Researcher: How does an antibody grip a surface where greasy side chains lie among small polar groups and exposed backbone? That is the problem on this Tail Collar domain protein. The binder is an Fv, numbered sequentially along each chain.

Target: MDPLLGDIELFAFDFAPRHWMPCEGQTLSTATYQTLFSLIGITFGGNGITTFCLPDLRNALPMQGMGMHYCIAVEGIYPSRY

Starting design: VH: QLQLQESGPGLVKPSETLTLTCTVSGGSISTDGVAWVWIRQPPGKGLEWIGHIFYLGYPLYNPSLKSRVTVSVDTSKNQFSLKLNSVAATDTALYYCARMEVTDDAGWIDIWGQGTLVTVSS VL: QSALTQPASVSGSPGQSITISCTGTSSEVMKGNYISWYQQHPGKAPELMIYKVSERASGVSDRFSGSKSGNTASLTISGLQAEDEADYYCSSIETGTGVVFGGGTKLTVL

Backbone model:
């Protein structure tokens, strides 16, 4: 079952599942993740040409240090606006 | 071979809006790994990046122009456009559309249009 | 003021080698593979010569080479020819600004 691209979920396990990345402020290539870039742009950083950033949600966790993470879907179903 | 052609008025009155269109031929505007770019060159002067857009529609603009500029894409017409509001004599320039290749850690302009002269005059 | 500084002009005689410098105002604009070089003959659009610091564009003579050291990128033209007389622009990417160009260098072949 494919996620919505750009969806953010809190997972109770200590890894990001396939199609997801942890929300740790990572810098991503616009060339590699063009569809995600079209949705979130440089909202969380990057130069908007070669790079953009994921959100950093480590300080928003309800249970710090317990192996849970917010993850973002970096591949998935494009959310349409109708 | 992919080609770019600027079109639009050659003369614009001060305080009006300049609109230019770039037609992409010999290839698709809906191409991953490229950005569609507007660059200008005042007579006898250097090159200035105006802004660019990826075909899925995320634009970026030169901060010195961002309050006045809009770049857009129309994939159904294989075109992208520049709109520059409230023009003044200092906006007189050759305007180029271009294609920028983008990789993980590089960007370069591999295809330039011929350029179109826009004069802002009363 | 550009984040990239080029000399306003350089000159050389046929057969000589010349180098055009492009110096960044900070180390950030010179990081990675962002440097590219464009040649512009009078009345013509610019053309890509060098990308990713040192890669020649298709159809560009091996007389043209690019390099980078510290905050300075260099375009070197060996075996200078009359048709090399043109304006040359370096370009890079700067976070917060976008695509930046140097001020341009006029090459005169004597």
């Amino acid at each position: 079952m494919d996620p919505l691209l750009g969806d953010i979920e809190l997972f109770a396990f200590d890894f990001a599942p396939r199609h997801w990345m942890p929300c740790e402020g990572q810098t991503l290539s616009t060339a590699t993740y063009q569809t995600l870039f079209s949705l979130i742009g440089i909202t969380f950083g990057g130069n908007g040409i070669t790079t953009f950033c994921l959100p950093d949600l480590r300080n928003a966790l309800p249970m710090q240090g317990m192996g849970m993470h917010y993850c973002i879907a970096v591949e998935g179903i494009y959310p349409s606006r109708y | 071979q992919l080609q770019l052609q600027e079109s639009g008025p050659g003369l614009v009155k001060p305080s009006e809006t300049l609109t230019l269109t770039c037609t992409v031929s010999g290839g698709s505007i809906s191409t991953d790994g490229v950005a569609w770019v507007w660059i200008r060159q005042p007579p006898g002067k250097g090159l200035e990046w105006i802004g660019h857009i990826f075909y899925l529609g995320y634009p970026l603009y030169n901060p010195s122009l961002k309050s006045r500029v809009t770049v857009s894409v129309d994939t159904s017409k294989n075109q992208f456009s520049l709109k520059l509001n409230s023009v003044a004599a200092t906006d007189t320039a050759l305007y180029y559309c271009a294609r920028m290749e983008v990789t993980d850690d590089a960007g370069w302009i591999d295809i330039w249009g011929q350029g179109t002269l826009v004069t802002v005059s009363s | 003021q550009s984040a990239l500084t080029q000399p306003a002009s350089v000159s050389g005689s046929p057969g000589q080698s010349i180098t055009i410098s492009c110096t960044g105002t900070s180390s950030e604009v010179m990081k990675g593979n962002y440097i590219s070089w464009y040649q512009q003959h009078p009345g013509k659009a610019p053309e890509l010569m060098i990308y990713k610091v040192s890669e020649r564009a298709s159809g560009v003579s091996d007389r043209f080479s690019g390099s980078k050291s510290g905050n300075t990128a260099s375009l070197t033209i060996s075996g200078l020819q009359a048709e090399d007389e043109a304006d040359y622009y370096c370009s890079s990417i700067e976070t917060g600004t976008g695509v930046v160009f140097g001020g341009g260098t006029k090459l005169t072949v004597l």

Modeller: Every structure and binding effect here is inferred by computation rather than observed.

Researcher: Heavy Phe54, in CDR-H2, rests against target Phe37. Would Phe54Thr be expected to raise or lower binding?

Modeller: Lower it, most likely. The mutant has no reliable docking position. Threonine is probably too small and polar to replace a contact between aromatic rings.

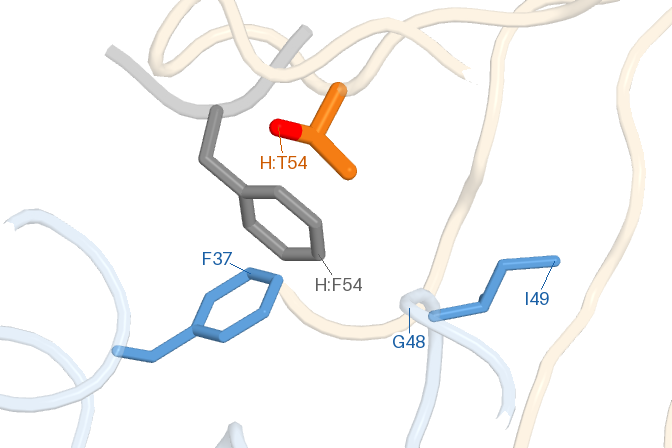
Heavy Phe54Thr, with the old side chain in gray, the new in orange, and target Phe37, Gly48 and Ile49 in blue. Throughout, dashed lines are the polar contacts of just the one model drawn; the text counts only contacts that most of the models share.

Researcher: Consider heavy Val102Tyr in CDR-H3, where valine touches target Ile49 and Thr50. Does it raise, lower or preserve binding?

Modeller: It lowers predicted binding, and no convincing complex emerges. Tyrosine may be too bulky to fit against that target loop.

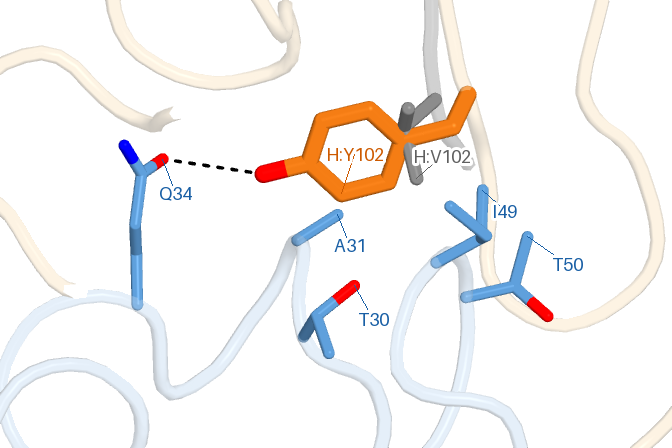
Heavy Val102Tyr beside target Gln34, Ile49 and Thr50.

Researcher: Heavy Leu56, in CDR-H2, contacts target Ser38. Should I expect Leu56Phe to leave binding intact, or change it?

Modeller: Expect it to stay intact. The ring reaches target Phe37 as well as Ser38, but heavy Tyr58 leaves Phe37 and changes hydrogen-bond partners. Gains and losses may cancel, and leucine stays.

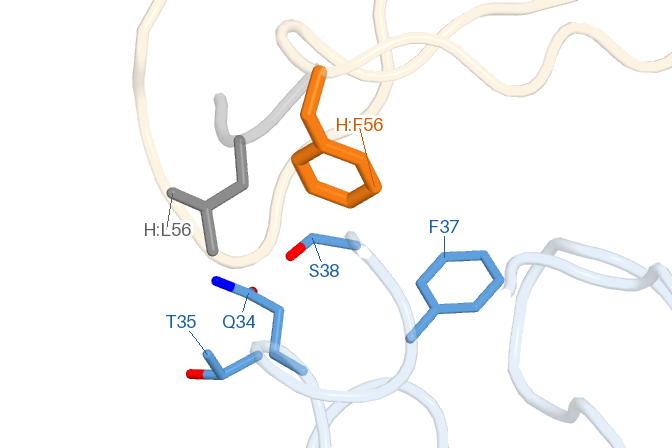
Heavy Leu56Phe with target Phe37 and Ser38.

Researcher: Judge heavy Ile109Phe + light Glu94Ala, in CDR-H3 and CDR-L3. Neither original residue holds a steady target contact. Does binding drop?

Modeller: No, it is predicted to climb, and this mutant becomes the parent for further mutations. Neither replacement engages the target, so contacts don't explain the gain, and neither can be credited alone.

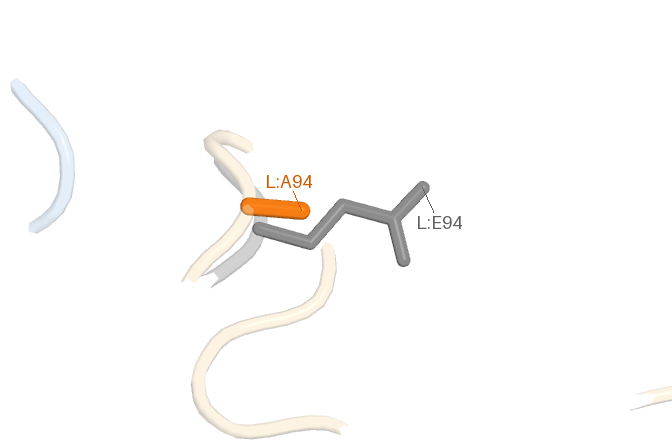
Close-up of light Glu94Ala.

Researcher: Light Ile93, in CDR-L3, lies against target Asn47 and Ile49. Is Ile93Thr an improvement?

Modeller: No, a predicted regression, with the binder's placement uncertain. A smaller, more polar side chain probably covers target Ile49 less well.

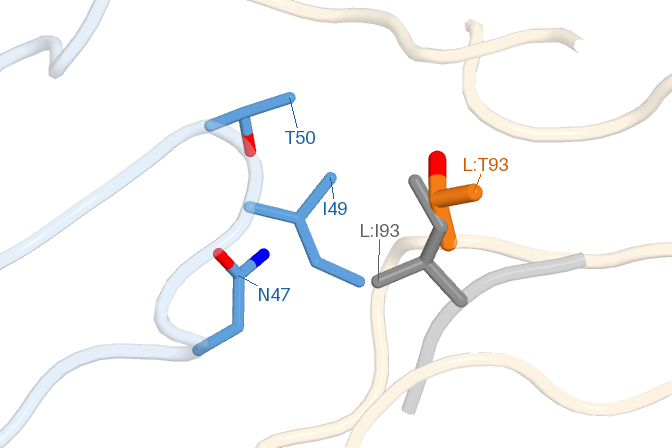
Light Ile93Thr with target Asn47, Ile49 and Thr50.

Researcher: Light Ile35, in CDR-L1, has no lasting contact with the target. Would Ile35Leu outcompete the parent?

Modeller: Plausibly not; they are modelled as evenly matched. Leucine also stays off the interface, and the parent is kept.

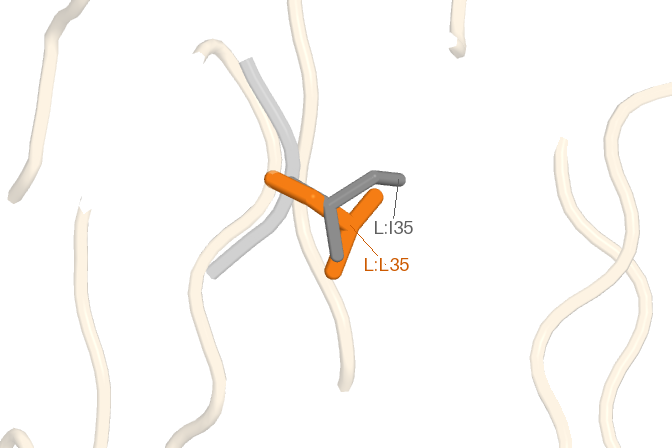
Close-up of light Ile35Leu.

Researcher: Would heavy Phe54Gln + Tyr58Phe + Phe109Ile raise or lower binding? Phe54 meets target Phe37, while Phe109 has no steady partner. Tyr58, in CDR-H2, touches target Gly41 and Ile42 and hydrogen-bonds to the latter's backbone.

Modeller: Lower it sharply, by prediction, leaving no dependable binding mode. Losing the heavy Phe54 ring is a likely contributor, given the threonine result, but these mutations aren't separated.

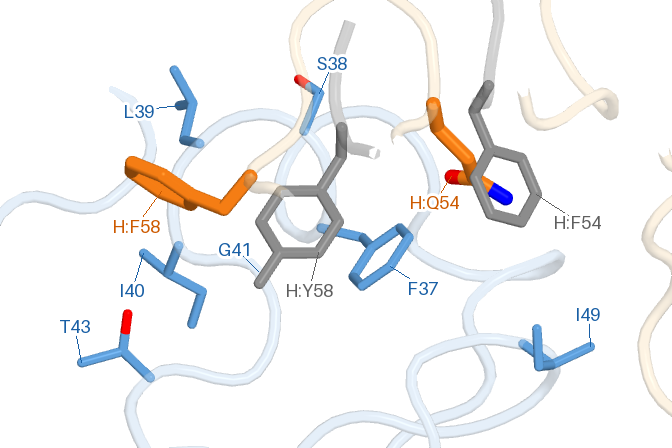
Heavy Phe54Gln + Tyr58Phe near target Phe37, Gly41 and Ile49.

Researcher: Consider heavy Tyr58Phe + heavy Gly107Pro + light Gly32Asn. The tyrosine has those same contacts, and the glycines, in CDR-H3 and CDR-L1, have no consistent ones. Is binding raised, lowered or preserved?

Modeller: Raised, in the prediction, and this becomes the parent. Heavy Phe58 gives up the hydrogen bond but lies against target Phe37, Gly41 and Ile42, while heavy Pro107 meets target Ile49. Elsewhere, heavy His52 loses its hydrogen bond to target Gly48, and heavy Val102 leaves Ile49. The new nonpolar packing may outweigh such losses, though the gain belongs to the whole set.

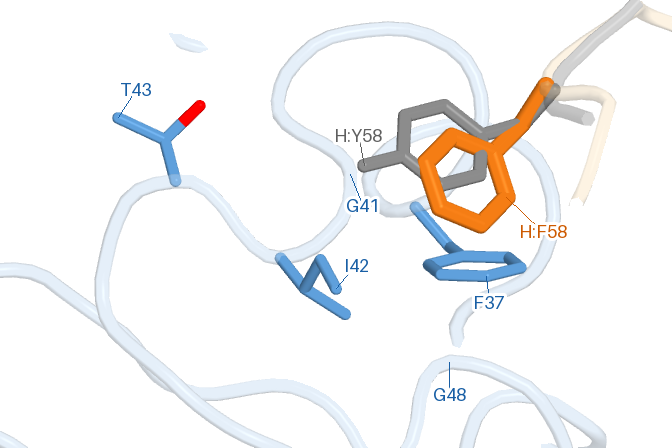
Heavy Tyr58Phe with target Phe37, Gly41 and Ile42.

Researcher: With heavy Pro107 sitting on target Ile49, should I expect the reversal, Pro107Gly, to leave binding intact or change it?

Modeller: Expect a change for the worse. Glycine only grazes target Thr50, and heavy Phe58 slips off target Phe37 and Ile42, although the heavy His52 hydrogen bond returns. This isolates a contribution from proline, which probably both covers Ile49 and stiffens CDR-H3.

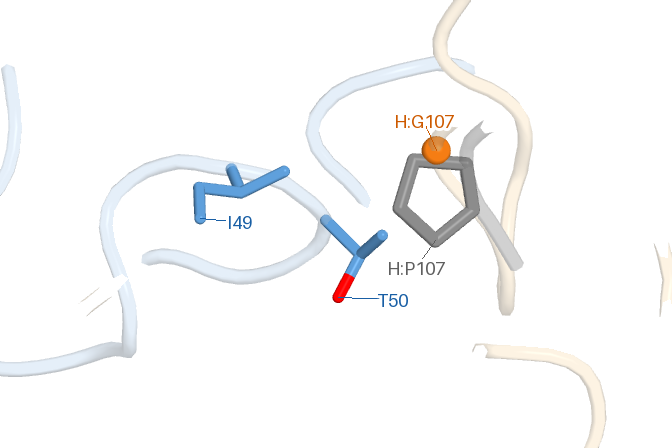
Heavy Pro107Gly beside target Ile49 and Thr50.

Researcher: Judge heavy Glu101Lys, at a CDR-H3 position without a steady target partner. Does binding drop?

Modeller: No, computed binding holds steady. Lysine finds no partner either, which may be why reversing the charge matters so little. Glutamate stays.

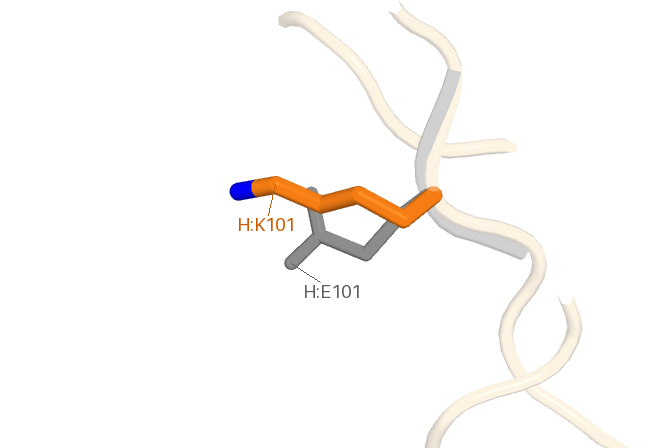
Close-up of heavy Glu101Lys.

Researcher: Light Glu55, in CDR-L2, makes no regular target contact. Does Glu55Lys improve binding?

Modeller: No; it is predicted to be neither better nor worse, and isn't carried forward. Lysine stays clear of the target. Heavy Asp104 loses its hydrogen bonds to target Ser29 and Thr32, while heavy Asp105 bonds to Ser29, perhaps compensating.

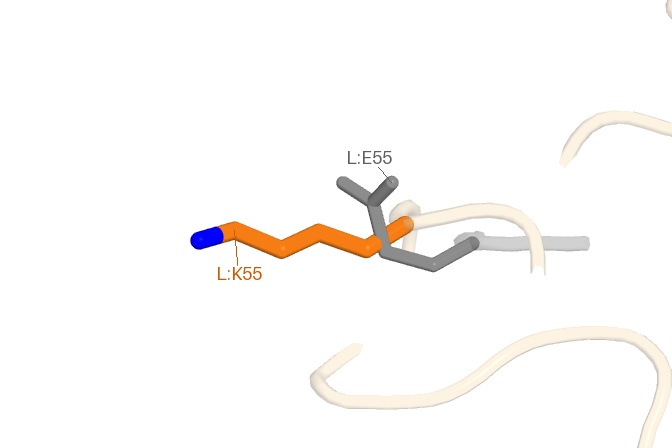
Close-up of light Glu55Lys.

Researcher: Would heavy Asp32Gln + heavy Leu56Arg + light Ile93Gln outcompete the parent? The original residues touch target Gln34, Ser38 and Ile49, respectively, with Asp32 reaching from CDR-H1.

Modeller: No, it is expected to lose by a wide margin, and no credible docked arrangement appears. Replacing hydrophobic contacts with long polar or charged groups probably makes the interface costlier to bury, but no single mutation can be blamed.

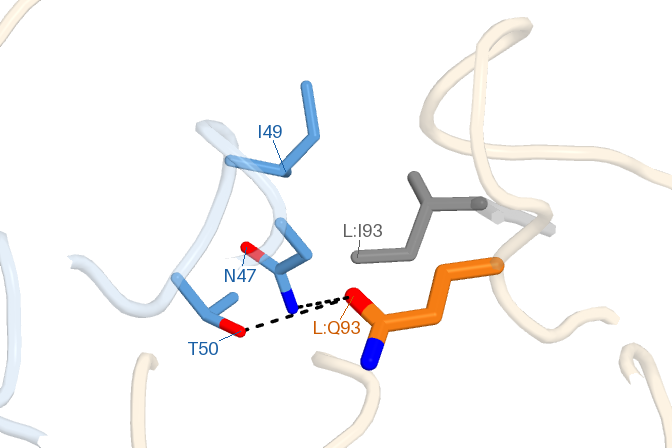
Light Ile93Gln with target Asn47, Ile49 and Thr50.

Researcher: Light Ile35 still lacks a steady target contact. On the present parent, would Ile35Leu raise or lower binding?

Modeller: Neither; predicted binding is unchanged. Leucine again gains no contact, so this conservative swap seems tolerated in both backgrounds. The parent stands.

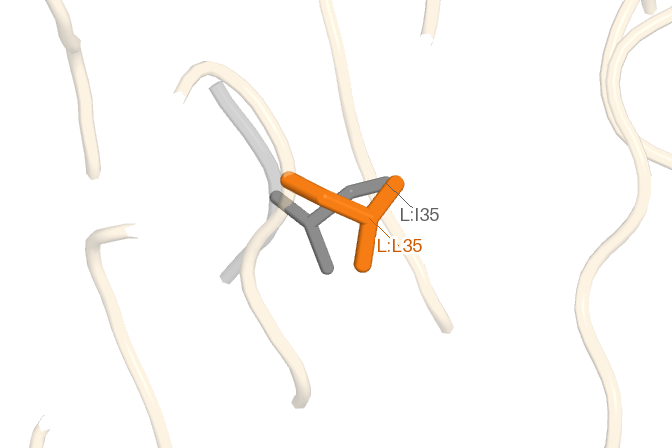
Close-up of light Ile35Leu.

Researcher: Consider heavy Phe54Gln + heavy Ala106Tyr + light Ile93Val. Phe54 contacts target Phe37, Ala106 in CDR-H3 brushes target Thr50, and Ile93 contacts target Ile49. What happens to binding?

Modeller: It falls steeply in the prediction, and the complex is too uncertain to read contacts from. Thinner packing on target Phe37 and Ile49 could explain that, as could crowding by the tyrosine.

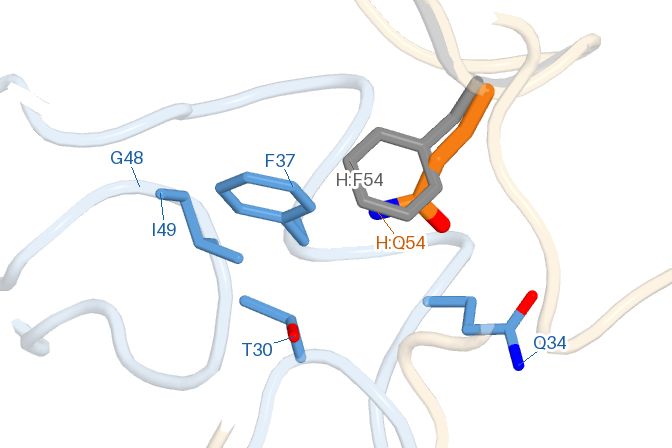
Heavy Phe54Gln, laid onto the parent's pose, near target Gln34, Phe37 and Ile49.

Researcher: Heavy Pro59, in CDR-H2, has no persistent target contact. Should I expect Pro59Thr to leave binding intact, or change it?

Modeller: Expect a change for the better, making this the parent. Threonine has no steady contact either, so the cause is unclear. Removing proline's backbone constraint might help the neighbouring heavy Phe58 and Leu60 settle against the target.

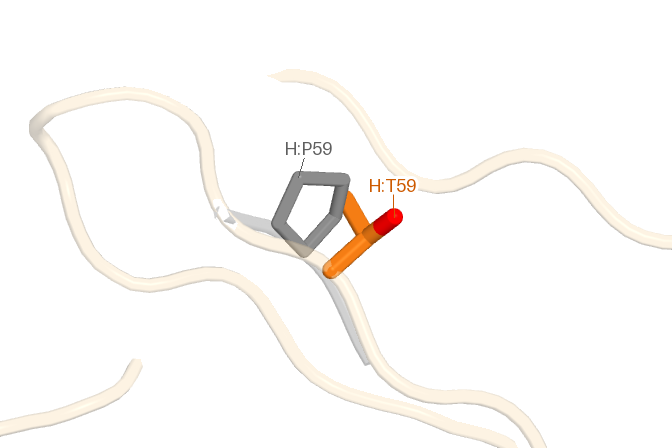
Close-up of heavy Pro59Thr.

Researcher: Judge light Ile93Arg + Thr95Leu in CDR-L3. Ile93 now touches target Ile49 and Thr50, and Thr95 touches target Asn47. Does binding drop?

Modeller: Yes, modelled binding drops a long way. Arginine lies against target Asn47 instead, and leucine holds no contact. Heavy His52 and Leu60 also lose target Ile49, which suggests that the hydrophobic cluster around it loosens.

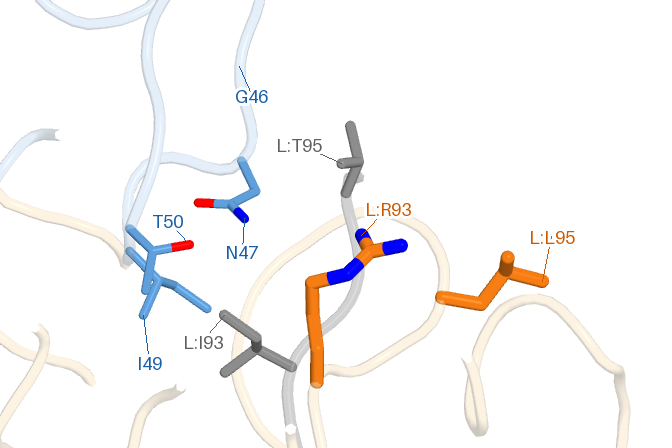
Light Ile93Arg + Thr95Leu with target Asn47, Ile49 and Thr50.

Researcher: In CDR-H2, heavy Phe58 covers target Phe37, Gly41, Ile42 and Gly48, and heavy Leu60 meets target Gly48 and Ile49. Is Phe58Tyr + Leu60Tyr an improvement?

Modeller: No, a predicted regression. Heavy Tyr58 keeps only target Phe37 and Gly41, heavy Tyr60 retains leucine's partners, and light Ile93 loses target Thr50. The added bulk and hydroxyls may fit this patch less snugly, though either mutation could be responsible.

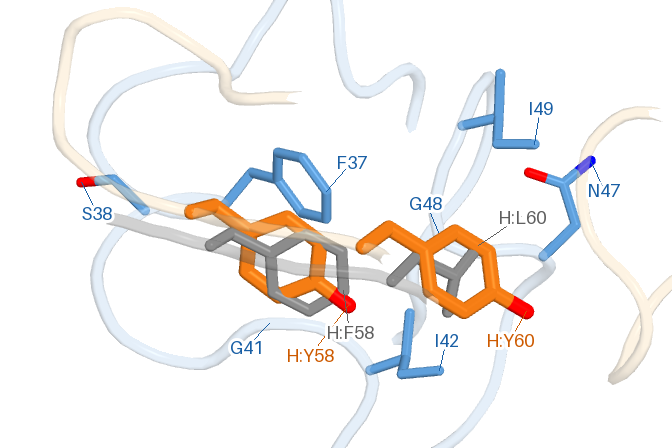
Heavy Phe58Tyr + Leu60Tyr with target Phe37, Gly41, Ile42, Gly48 and Ile49.

Researcher: Which design comes out best overall?

Modeller: The one carrying heavy Tyr58Phe + Pro59Thr + Gly107Pro + Ile109Phe and light Gly32Asn + Glu94Ala. It is predicted to bind far better than the starting design, with moderate confidence in its interface.

Final design: VH: QLQLQESGPGLVKPSETLTLTCTVSGGSISTDGVAWVWIRQPPGKGLEWIGHIFYLGFTLYNPSLKSRVTVSVDTSKNQFSLKLNSVAATDTALYYCARMEVTDDAPWFDIWGQGTLVTVSS VL: QSALTQPASVSGSPGQSITISCTGTSSEVMKNNYISWYQQHPGKAPELMIYKVSERASGVSDRFSGSKSGNTASLTISGLQAEDEADYYCSSIATGTGVVFGGGTKLTVL

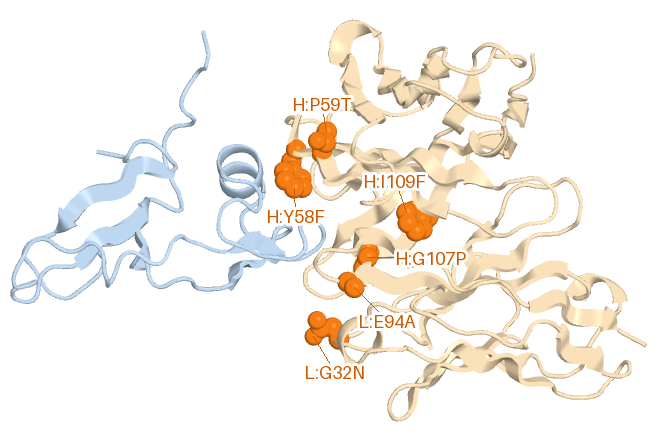
The whole final complex, with the target pale blue, the binder pale orange and the side chains that differ from the start as orange spheres.

Researcher: What does this target want from a binder?

Modeller: The predictions favor close, largely nonpolar cover over target Phe37 and Ile49. Phe37 is met by aromatic rings at heavy 54 and 58. Ile49 is surrounded by heavy His52, Leu60, Met100 and Pro107 and light Ile93. Single mutations support phenylalanine at heavy 54, compact valine at heavy 102, proline at heavy 107 and isoleucine at light 93, whereas heavy Phe58 is supported only in combinations. Away from direct contact, threonine is preferred to proline at heavy 59.

Hydrogen bonds complete the modelled interface: heavy Asp104 to target Ser29 and Thr32, the heavy Gly33 backbone to target Gln34, and light Tyr34 to target Thr50. Charge reversals at heavy 101 and light 55 bring no predicted benefit. What the predictions disfavor is losing the ring at heavy 54, putting bulky tyrosine at heavy 102, returning heavy 107 to glycine, or placing a polar or charged side chain at light 93.